# Editing an antibody against a bacterial DNA methyltransferase

The target is a bacterial methylated-DNA--protein-cysteine methyltransferase, or possibly one domain of it. The site in question spans several helices and their neighbouring loops, with a mix of hydrophobic, polar and charged side chains.

Target sequence: MTPETSAPPLSPMQKIWHIVALIPEGRVASYGKIADYAGLPGRARYVSRALKQAPDSLALPWHRVINSQGKISFAKDTHPFQLQMSLLRSEGVQVNQGRIALSEYEWRPDMATLVLSMPF

Starting antibody Fv: VH: QVQLVQSGAEVKKPGSSVKVSCKASGGTTGPSSFSWVRQAPGQGLEYLGEVITGGSYKNYNKKFKGRVTITADKSTSTAYMELSSLRSEDTAVYYCARSDYGTLDGSLTFDYWGQGTMVTVSS VL: DVVMTQSPLSLPVTLGQPASISCRSSQSLVDSFGYSFLNWFQQRPGQSPRRLIYKESTRDSGVPDRFSGSGSGTDFTLKISRVEAEDVGVYYCMQSLSLLLTFGQGTKLEIK

The predicted pose of the binder on its target:
């Protein structure tokens, strides 16, 4: 990730990319929570659009993003479902038929820490 | 950057088996898939299956189920494809392919291909 | 099984002219995120395949900008704006959404 040296404030989409990049290995976050952390409450579908438009160079940990029910959003009979499940398992996340226990694995950032990590 | 080096060409009789290796060097740590694709002379590309090293997942093209075994050894970064009960129709170049998961783009990532291994089945 | 159908199968092109290759899938390749799982590969004579374009329109590193991809969920196009001698080879589309990954038949591009 290459920070800008003299940049305007982050766009809403860039805020989402920043938040997603902070999800630690072995943790997950829902689209809705990512939207909340990015200052866009109620905008969970905007998070999915932002992930779709993210530059590949950011290497975002897209596999750590799941829905609010603790489920992988890809259909079970698809390659991306199997890849996401395998990536999460390699990080020590227990995945049972595409379901993750949010009580055990949900990323719960300290808000002061999160604010201090924002560029500029 | 990943380099995939495959074992050498093989000449086999019908009914026998072949085991092709694919050694990866370079790239990032973590889970990856080793996929196998073949190409008969003058023909297109055909997917055989894959193994994902970060989990126990294996996936096989049903056309070859029962004849294809794909394995991987994470400690040596080497994948193997074994095809049994060989037929003349199995004559092909066999490629391994995989991705460097450092880019995590969620799509299939055959961005690395081995040099290919020619397997000839002659009666 | 997702069937991938390419046309044309043989494509003779005059050097410097544009080329267009079509690929059609038997089902949509767009996931719930709106990502397309259509990929293009180039196989030069005597070489292994090389990834050219992924996610329908994203060029791989080192691929010249004369190559572009587009599509509409089931109908996809690879365009070469000005064919060069080094572009000779066979081009394959591939879908990576379903568990059984499938390729198109290939399009052989030749300089006439």
């Amino acid at each position: 990730m290459t920070p800008e040296t003299s940049a305007p404030p982050l766009s809403p989409m860039q805020k989402i990319w920043h938040i997603v990049a902070l999800i630690p290995e072995g943790r997950v976050a829902s689209y809705g929570k990512i939207a909340d952390y990015a200052g866009l409450p109620g905008r969970a579908r905007y998070v999915s659009r932002a992930l779709k438009q993210a530059p590949d160079s950011l290497a975002l940990p897209w596999h750590r993003v799941i829905n609010s029910q603790g489920k992988i959003s890809f259909a079970k009979d698809t390659h991306p479902f199997q890849l996401q499940m395998s990536l999460l398992r390699s990080e020590g996340v227990q995945v049972n038929q595409g379901r993750i226990a949010l009580s055990e694995y949900e990323w719960r950032p300290d808000m002061a820490t999160l604010v201090l990590s924002m560029p500029f | 950057q990943v380099q995939l080096v495959q074992s050498g060409a093989e000449v086999k009789k019908p009914g026998s088996s072949v085991k092709v290796s694919c050694k990866a060097s370079g790239g990032t740590t973590g889970p990856s898939s080793f996929s196998w694709v073949r190409q008969a002379p003058g023909q297109g590309l055909e997917y055989l299956g894959e193994v994902i090293t970060g989990g126990s997942y294996k996936n096989y093209n049903k056309k070859f189920k029962g004849r294809v075994t794909i394995t991987a050894d994470k400690s040596t970064s080497t994948a193997y494809m074994e095809l049994s009960s060989l037929r003349s129709e199995d004559t092909a170049v066999y490629y391994c392919a995989r991705s460097d998961y450092g880019t995590l783009d969620g799509s299939l990532t055959f961005d690395y291909w081995g040099q290919g291994t020619m397997v000839t089945v002659s009666s | 099984d997702v069937v991938m159908t390419q046309s044309p199968l043989s494509l003779p092109v005059t050097l410097g002219q544009p080329a267009s290759i079509s690929c059609r899938s038997s089902q949509s390749l767009v996931d719930s995120f709106g990502y397309s799982f259509l990929n293009w590969f180039q196989q030069r004579p005597g070489q292994s395949p090389r990834r050219l374009i992924y996610k329908e329109s994203t060029r791989d590193s080192g691929v010249p900008d004369r190559f572009s991809g587009s599509g509409s969920g089931t109908d996809f196009t690879l365009k070469i704006s000005r064919v060069e001698a080094e572009d000779v080879g066979v081009y394959y589309c591939m879908q990576s959404l379903s568990l059984l990954l499938t390729f198109g038949q290939g399009t052989k591009l030749e300089i006439k």

Binder residues are marked HC for the heavy chain or LC for the light chain, and numbering runs sequentially along each chain, not by an antibody scheme. Nothing here is measured; every structure and outcome is a computed prediction.

## 1. HC Gly102 and HC Leu104

Q: In CDR-H3, HC Gly102 grazes target Ala59, and HC Leu104 makes a backbone hydrogen bond to target Trp62. Could changing glycine 102 to tryptophan and leucine 104 to threonine boost binding?

A: No, predicted binding stays level, and the starting design remains the baseline. The tryptophan rests against target Ala59, Pro61 and His63, while the threonine hydrogen bonds to the backbone of target Leu51. Both edits may be neutral, or their effects may cancel.

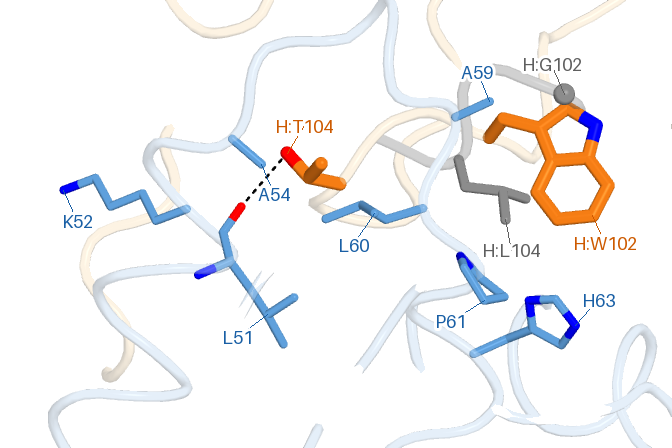
HC glycine 102 to tryptophan and leucine 104 to threonine, with the old binder overlaid on the new pose, old side chains gray, new ones orange, and target residues including Leu51, Ala59, Pro61 and His63 blue. Dashes in these pictures mark polar contacts in a single prediction; a bond that most other predictions lack is treated as absent in the text.

## 2. HC Thr103

Q: HC Thr103 brushes target Asp56 and Ala59. If we change threonine 103 to phenylalanine, do we lose affinity?

A: No, predicted affinity is kept, and the baseline stands. The phenylalanine bonds to target Trp62 through its backbone, so the ring itself seems to add little.

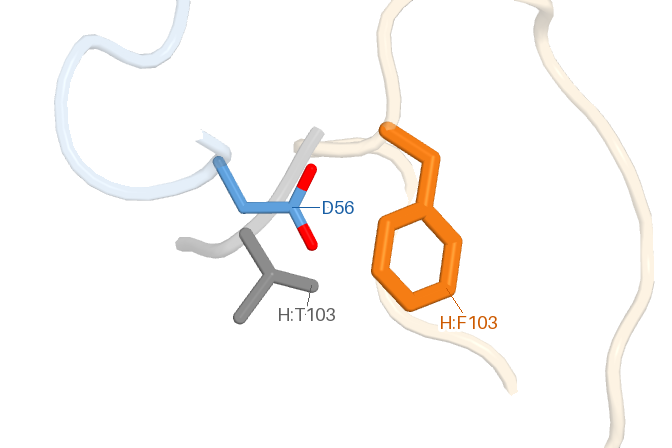
HC threonine 103 to phenylalanine, overlaid beside target Asp56.

## 3. HC Pro31 and LC Leu97

Q: HC Pro31 lies against target Leu87. LC Leu97, in CDR-L3, contacts target Thr78 and Pro80 and shares a backbone hydrogen bond with His79. Does a variant changing proline 31 to leucine and leucine 97 to serine hold on more tightly?

A: Seemingly not; its predicted grip loosens, and both edits are dropped. No reliable bound arrangement emerges. Serine may be too small to cover the target loop, but this variant cannot separate the two edits.

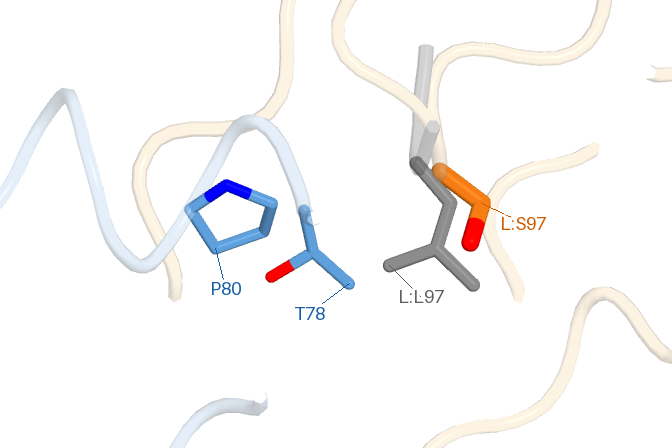
LC leucine 97 to serine, with target Thr78 and Pro80.

## 4. HC Gly102

Q: HC Gly102 only just reaches target Ala59. True or false: changing glycine 102 to tyrosine would outperform the baseline in binding.

A: True, it is predicted to do so, and it becomes the baseline. The tyrosine settles against target Ala59, and HC Leu104 gains packing against target Trp62. The ring probably fills vacant space, and replacing flexible glycine may steady the loop.

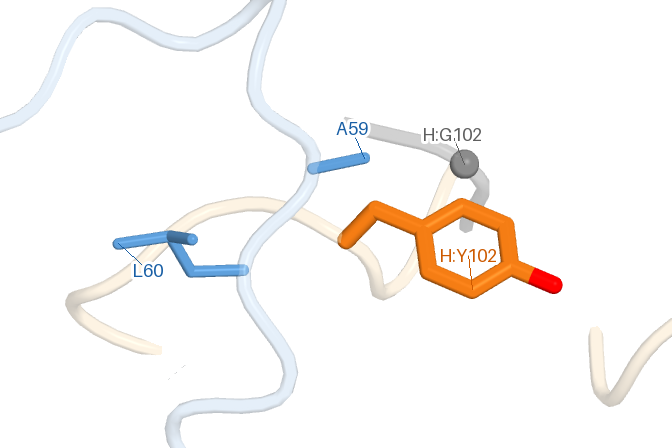
HC glycine 102 to tyrosine, overlaid beside target Ala59 and Leu60.

## 5. HC Tyr101

Q: HC Tyr101 leans on target Leu83 and Leu87, and its backbone bonds to target Trp62. Could changing tyrosine 101 to leucine boost binding?

A: No, binding is expected to stay level, so tyrosine remains. Leucine keeps the backbone bond and the Leu83 contact but loses Leu87, suggesting that a smaller hydrophobic group suffices.

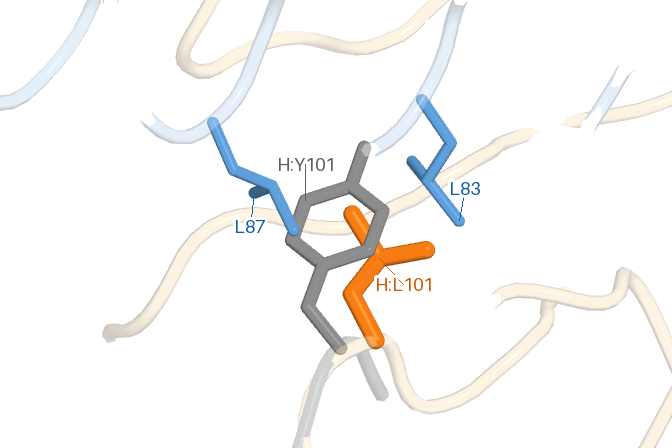
HC tyrosine 101 to leucine, with target Leu83 and Leu87.

## 6. LC Leu97

Q: LC Leu97 covers target Thr78 and Pro80 while pairing with the His79 backbone. If we change leucine 97 to threonine, do we lose affinity?

A: Yes, predicted affinity falls sharply, and leucine stays. The complex cannot be modelled with confidence. A short, polar side chain that branches near the backbone plausibly covers this patch poorly, which may also unsettle the hydrogen bond.

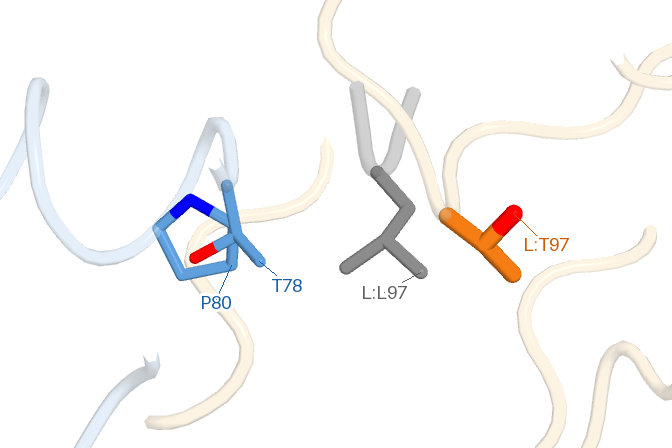
LC leucine 97 to threonine, with target Thr78 and Pro80.

## 7. LC Ser32

Q: LC Ser32, in CDR-L1, skims target Ser73. Does the serine 32 to leucine variant hold on more tightly?

A: Seemingly not; its modelled grip stays similar, and the edit is set aside. Leucine also makes only glancing contact with Ser73, apparently finding no hydrophobic surface to bury.

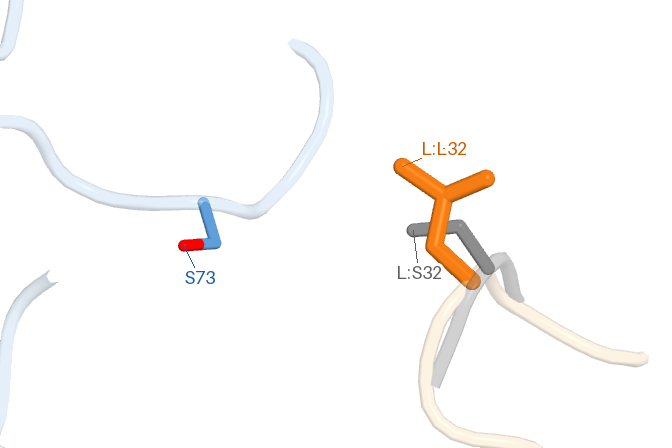
LC serine 32 to leucine, with target Ser73.

## 8. HC Gly55

Q: HC Gly55, in CDR-H2, lightly touches target Ser86 and Ser90. True or false: the glycine 55 to asparagine variant would bind better than the baseline.

A: False, the two are predicted to tie, so glycine stays. Asparagine merely grazes target Ser86, and its amide seems to find no steady partner at this edge of the site.

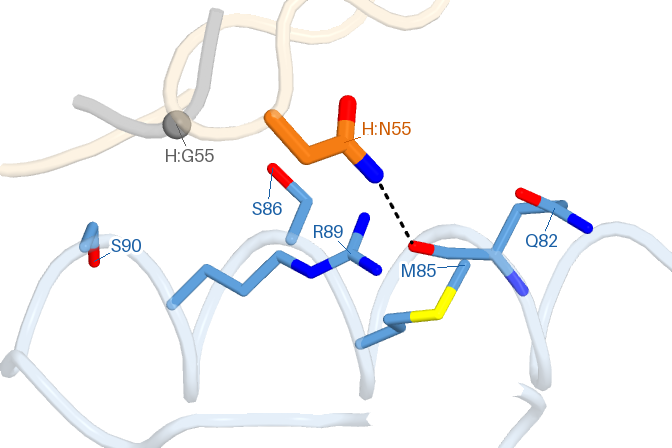
HC glycine 55 to asparagine, near target Gln82, Ser86 and Ser90.

## 9. LC Leu99

Q: LC Leu99, in CDR-L3, sits against target Thr78 and Gln82. Could changing leucine 99 to lysine boost binding?

A: No, it reduces predicted binding and is discarded. Lysine keeps Gln82 and trades Thr78 for target Asp77, without forming a salt bridge. It probably gives up hydrophobic packing while bringing a poorly compensated charge into the interface.

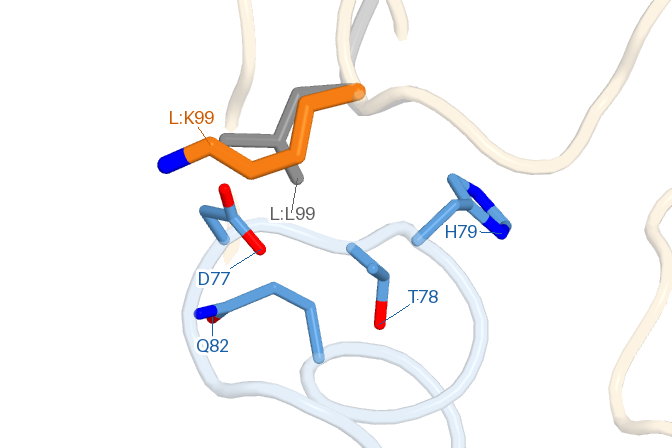
LC leucine 99 to lysine, with target Asp77, Thr78, His79 and Gln82.

## 10. LC Tyr35 and LC Ser98

Q: LC Tyr35, in CDR-L1, rests on target Lys52, and LC Ser98, in CDR-L3, brushes target His79. If we change tyrosine 35 to aspartate and serine 98 to arginine, do we lose affinity?

A: No, we gain predicted affinity, and both edits join the baseline. The aspartate forms a salt bridge with target Lys52, and the arginine forms another with target Asp77. Matching these charges likely helps, though neither edit can be credited alone. Elsewhere, LC Ser32 bonds to the backbone of target Ser73. Target Asp56 now meets HC Tyr102 in place of HC Thr103 and loses its hydrogen bond with LC Tyr54.

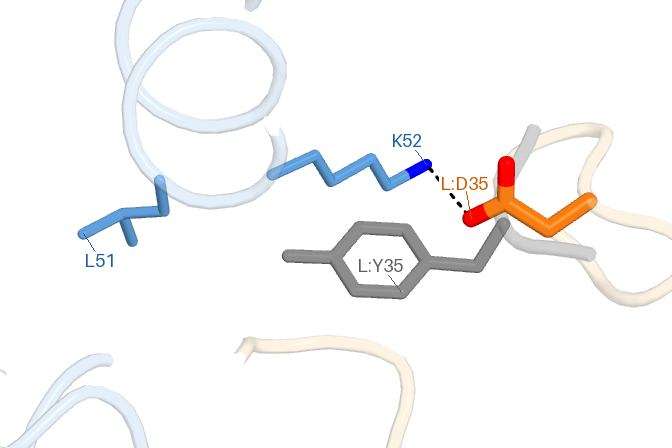
LC tyrosine 35 to aspartate, with target Leu51 and Lys52.

## 11. HC Tyr57, HC Leu104 and LC Leu97

Q: HC Tyr57 contacts target Gln82 and Ser86. HC Leu104 nestles among target Ser48, Leu51, Lys52, Trp62 and Phe74. LC Leu97 meets target Thr78 and bonds to the His79 backbone. Does a variant changing tyrosine 57 to glutamine, leucine 104 to asparagine and leucine 97 to asparagine hold on more tightly?

A: Seemingly not; its predicted grip loosens greatly, and the baseline stands. There is no dependable structure to inspect. Replacing three packing side chains with polar amides probably sacrifices hydrophobic contact, but each edit's share is unknown.

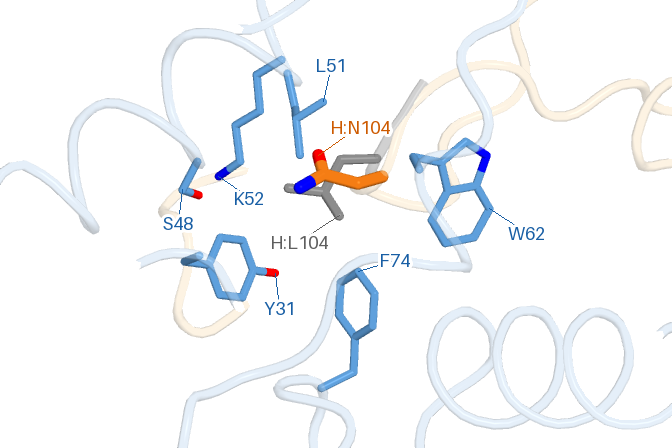
HC leucine 104 to asparagine, among target Tyr31, Ser48, Leu51, Lys52, Trp62 and Phe74.

## 12. HC Tyr102 and LC Leu97

Q: HC Tyr102 lies against target Asp56, while LC Leu97 engages target Thr78 and the His79 backbone. True or false: a variant changing tyrosine 102 to arginine and leucine 97 to threonine would outperform the baseline.

A: False, it is predicted to underperform, and neither edit is kept. Arginine makes a backbone bond to target Trp62 but no salt bridge with Asp56, while HC Thr103 trades its Trp62 bond for contact with Asp56. The new threonine only skims target Asp77, Thr78 and His79, without the backbone bond. LC Phe37 leaves target Pro80, although LC Leu101 gains target His79. Given variant 6, threonine is the likelier cause.

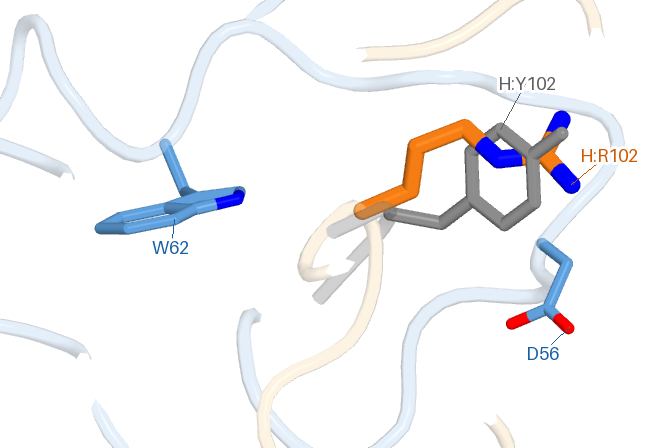
HC tyrosine 102 to arginine, with target Asp56 and Trp62.

## 13. HC Leu104

Q: HC Leu104 occupies the pocket formed by target Ser48, Leu51, Lys52, Trp62 and Phe74. Could changing leucine 104 to methionine boost binding?

A: Yes, predicted binding rises, and methionine enters the baseline. It keeps those neighbours and also reaches target Tyr31, although LC Phe33 loses a backbone bond to target Lys52. A longer, more flexible hydrophobic chain probably fits the pocket more fully.

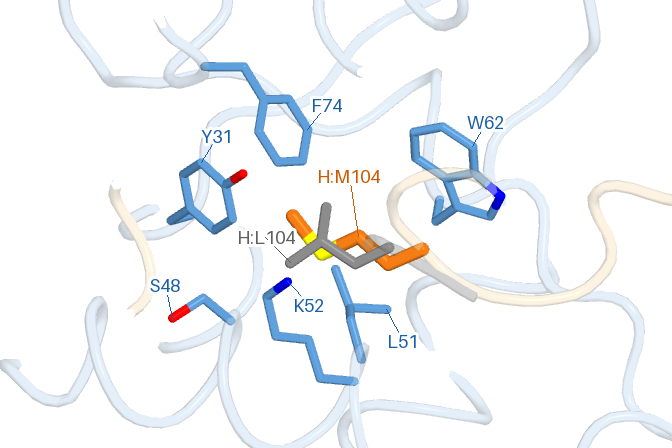
HC leucine 104 to methionine, among target Tyr31, Ser48, Leu51, Lys52, Trp62 and Phe74.

## 14. HC Leu108

Q: HC Leu108, in CDR-H3, makes slight contact with target Asp56. If we change leucine 108 to aspartate, do we lose affinity?

A: Yes, computed affinity falls, so leucine is retained. The aspartate finds no lasting target contact, HC Tyr102 leaves target Asp56, and HC Thr103 loses its backbone bond to target Trp62. Repulsion from Asp56, or lost support within the loop, may shift CDR-H3.

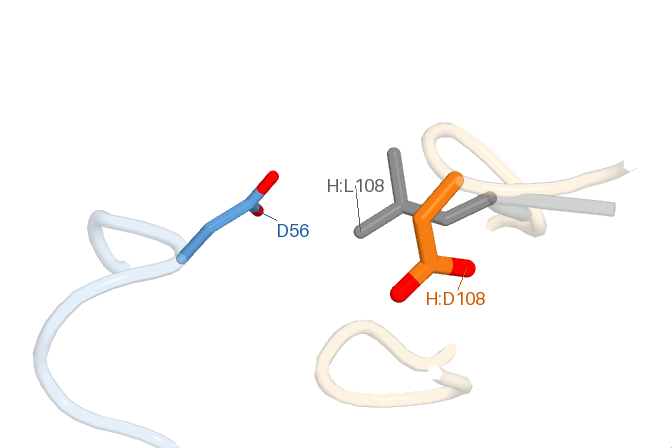
HC leucine 108 to aspartate, with target Asp56.

## 15. HC Pro31, HC Ser56 and LC Ser96

Q: HC Pro31 rests on target Leu87, HC Ser56 has no consistent target partner, and LC Ser96 grazes target His79 and Pro80. Does a variant changing proline 31 to leucine, serine 56 to aspartate and serine 96 to glycine hold on more tightly?

A: Seemingly yes; its predicted grip tightens, and all three edits carry forward. The leucine keeps target Leu87, the aspartate brushes target Ser86, and the glycine skims target His79. New hydrogen bonds involving backbone atoms link HC Met104 to target Lys52, LC Ser32 to target Ala75, and LC Leu99 to target Asp77, while LC Phe37 loses target Pro80. The edited residues' own contacts do not explain the gain; the loops may simply settle better.

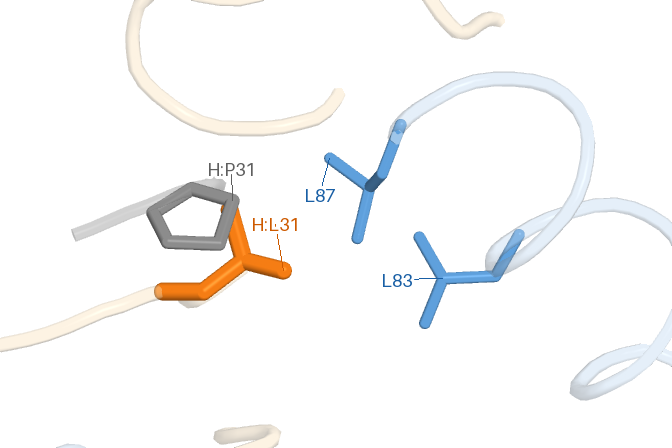
HC proline 31 to leucine, with target Leu83 and Leu87.

## 16. LC Leu97

Q: LC Leu97 lies over target Thr78 and Pro80, bonded to the His79 backbone. True or false: the leucine 97 to tyrosine variant would outperform the baseline in binding.

A: True, it is predicted to bind better and becomes the baseline. Tyrosine preserves the same contacts, while HC Met104 loses target Phe74 and LC Ser32 loses its bond to target Ala75. No new partner accounts for the gain, but a broad ring may cover Thr78 and Pro80 better than leucine or the small polar residues do.

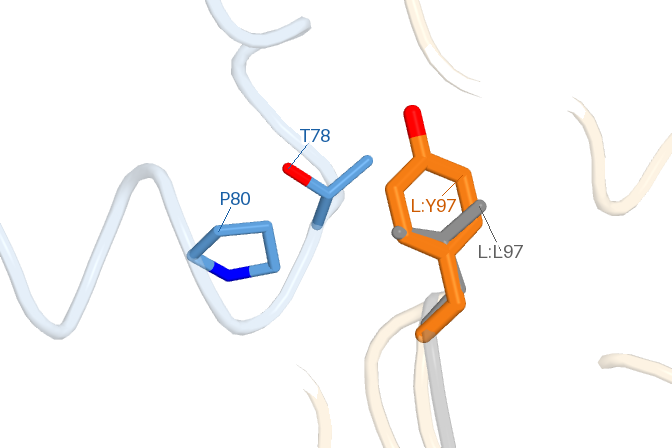
LC leucine 97 to tyrosine, with target Thr78 and Pro80.

## What the target wants

Variant 16 is the best design overall, predicted to bind far better than the start, with a confidently modelled interface.

Final sequence: VH: QVQLVQSGAEVKKPGSSVKVSCKASGGTTGLSSFSWVRQAPGQGLEYLGEVITGGDYKNYNKKFKGRVTITADKSTSTAYMELSSLRSEDTAVYYCARSDYYTMDGSLTFDYWGQGTMVTVSS VL: DVVMTQSPLSLPVTLGQPASISCRSSQSLVDSFGDSFLNWFQQRPGQSPRRLIYKESTRDSGVPDRFSGSGSGTDFTLKISRVEAEDVGVYYCMQGYRLLLTFGQGTKLEIK

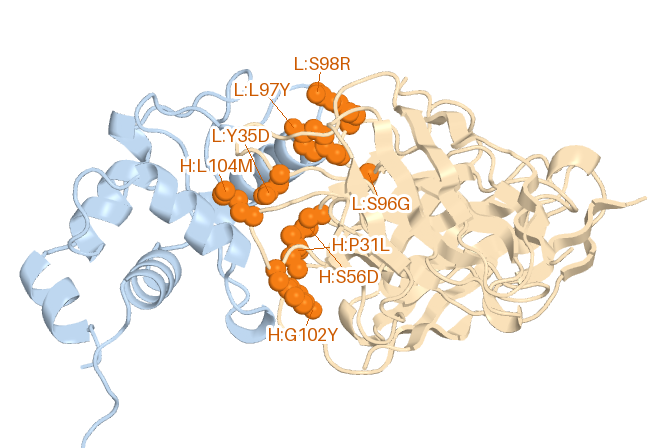
The whole final complex, with the target pale blue, the binder pale orange, and side chains that differ from the start as orange spheres.

The predictions favor a large packing side chain at LC 97, tyrosine ahead of leucine, covering target Thr78 and Pro80 while its backbone pairs with His79. Beside it, they prefer leucine to lysine at LC 99. In CDR-H3, they favor methionine at HC 104 for the pocket around target Tyr31, Leu51 and Trp62, and tyrosine over glycine at HC 102. Either tyrosine or leucine serves at HC 101 against target Leu83.

Around these anchors, the predictions favor complementary charges: LC Asp35 faces target Lys52 alongside LC Asp31 and HC Asp105. It is tested only together with LC Arg98, whose salt bridge is absent from the final model. HC Glu50 on target His79, HC Tyr57 on target Gln82, and LC Phe33 on target Ser48 and Phe74 also support the interface, though none is tested alone.

The predictions argue against small polar residues at LC 97, aspartate at HC 108, and replacing several packing residues with polar ones at once. Extra bulk at HC 55, HC 103 or LC 32 brings no predicted benefit in the forms tried.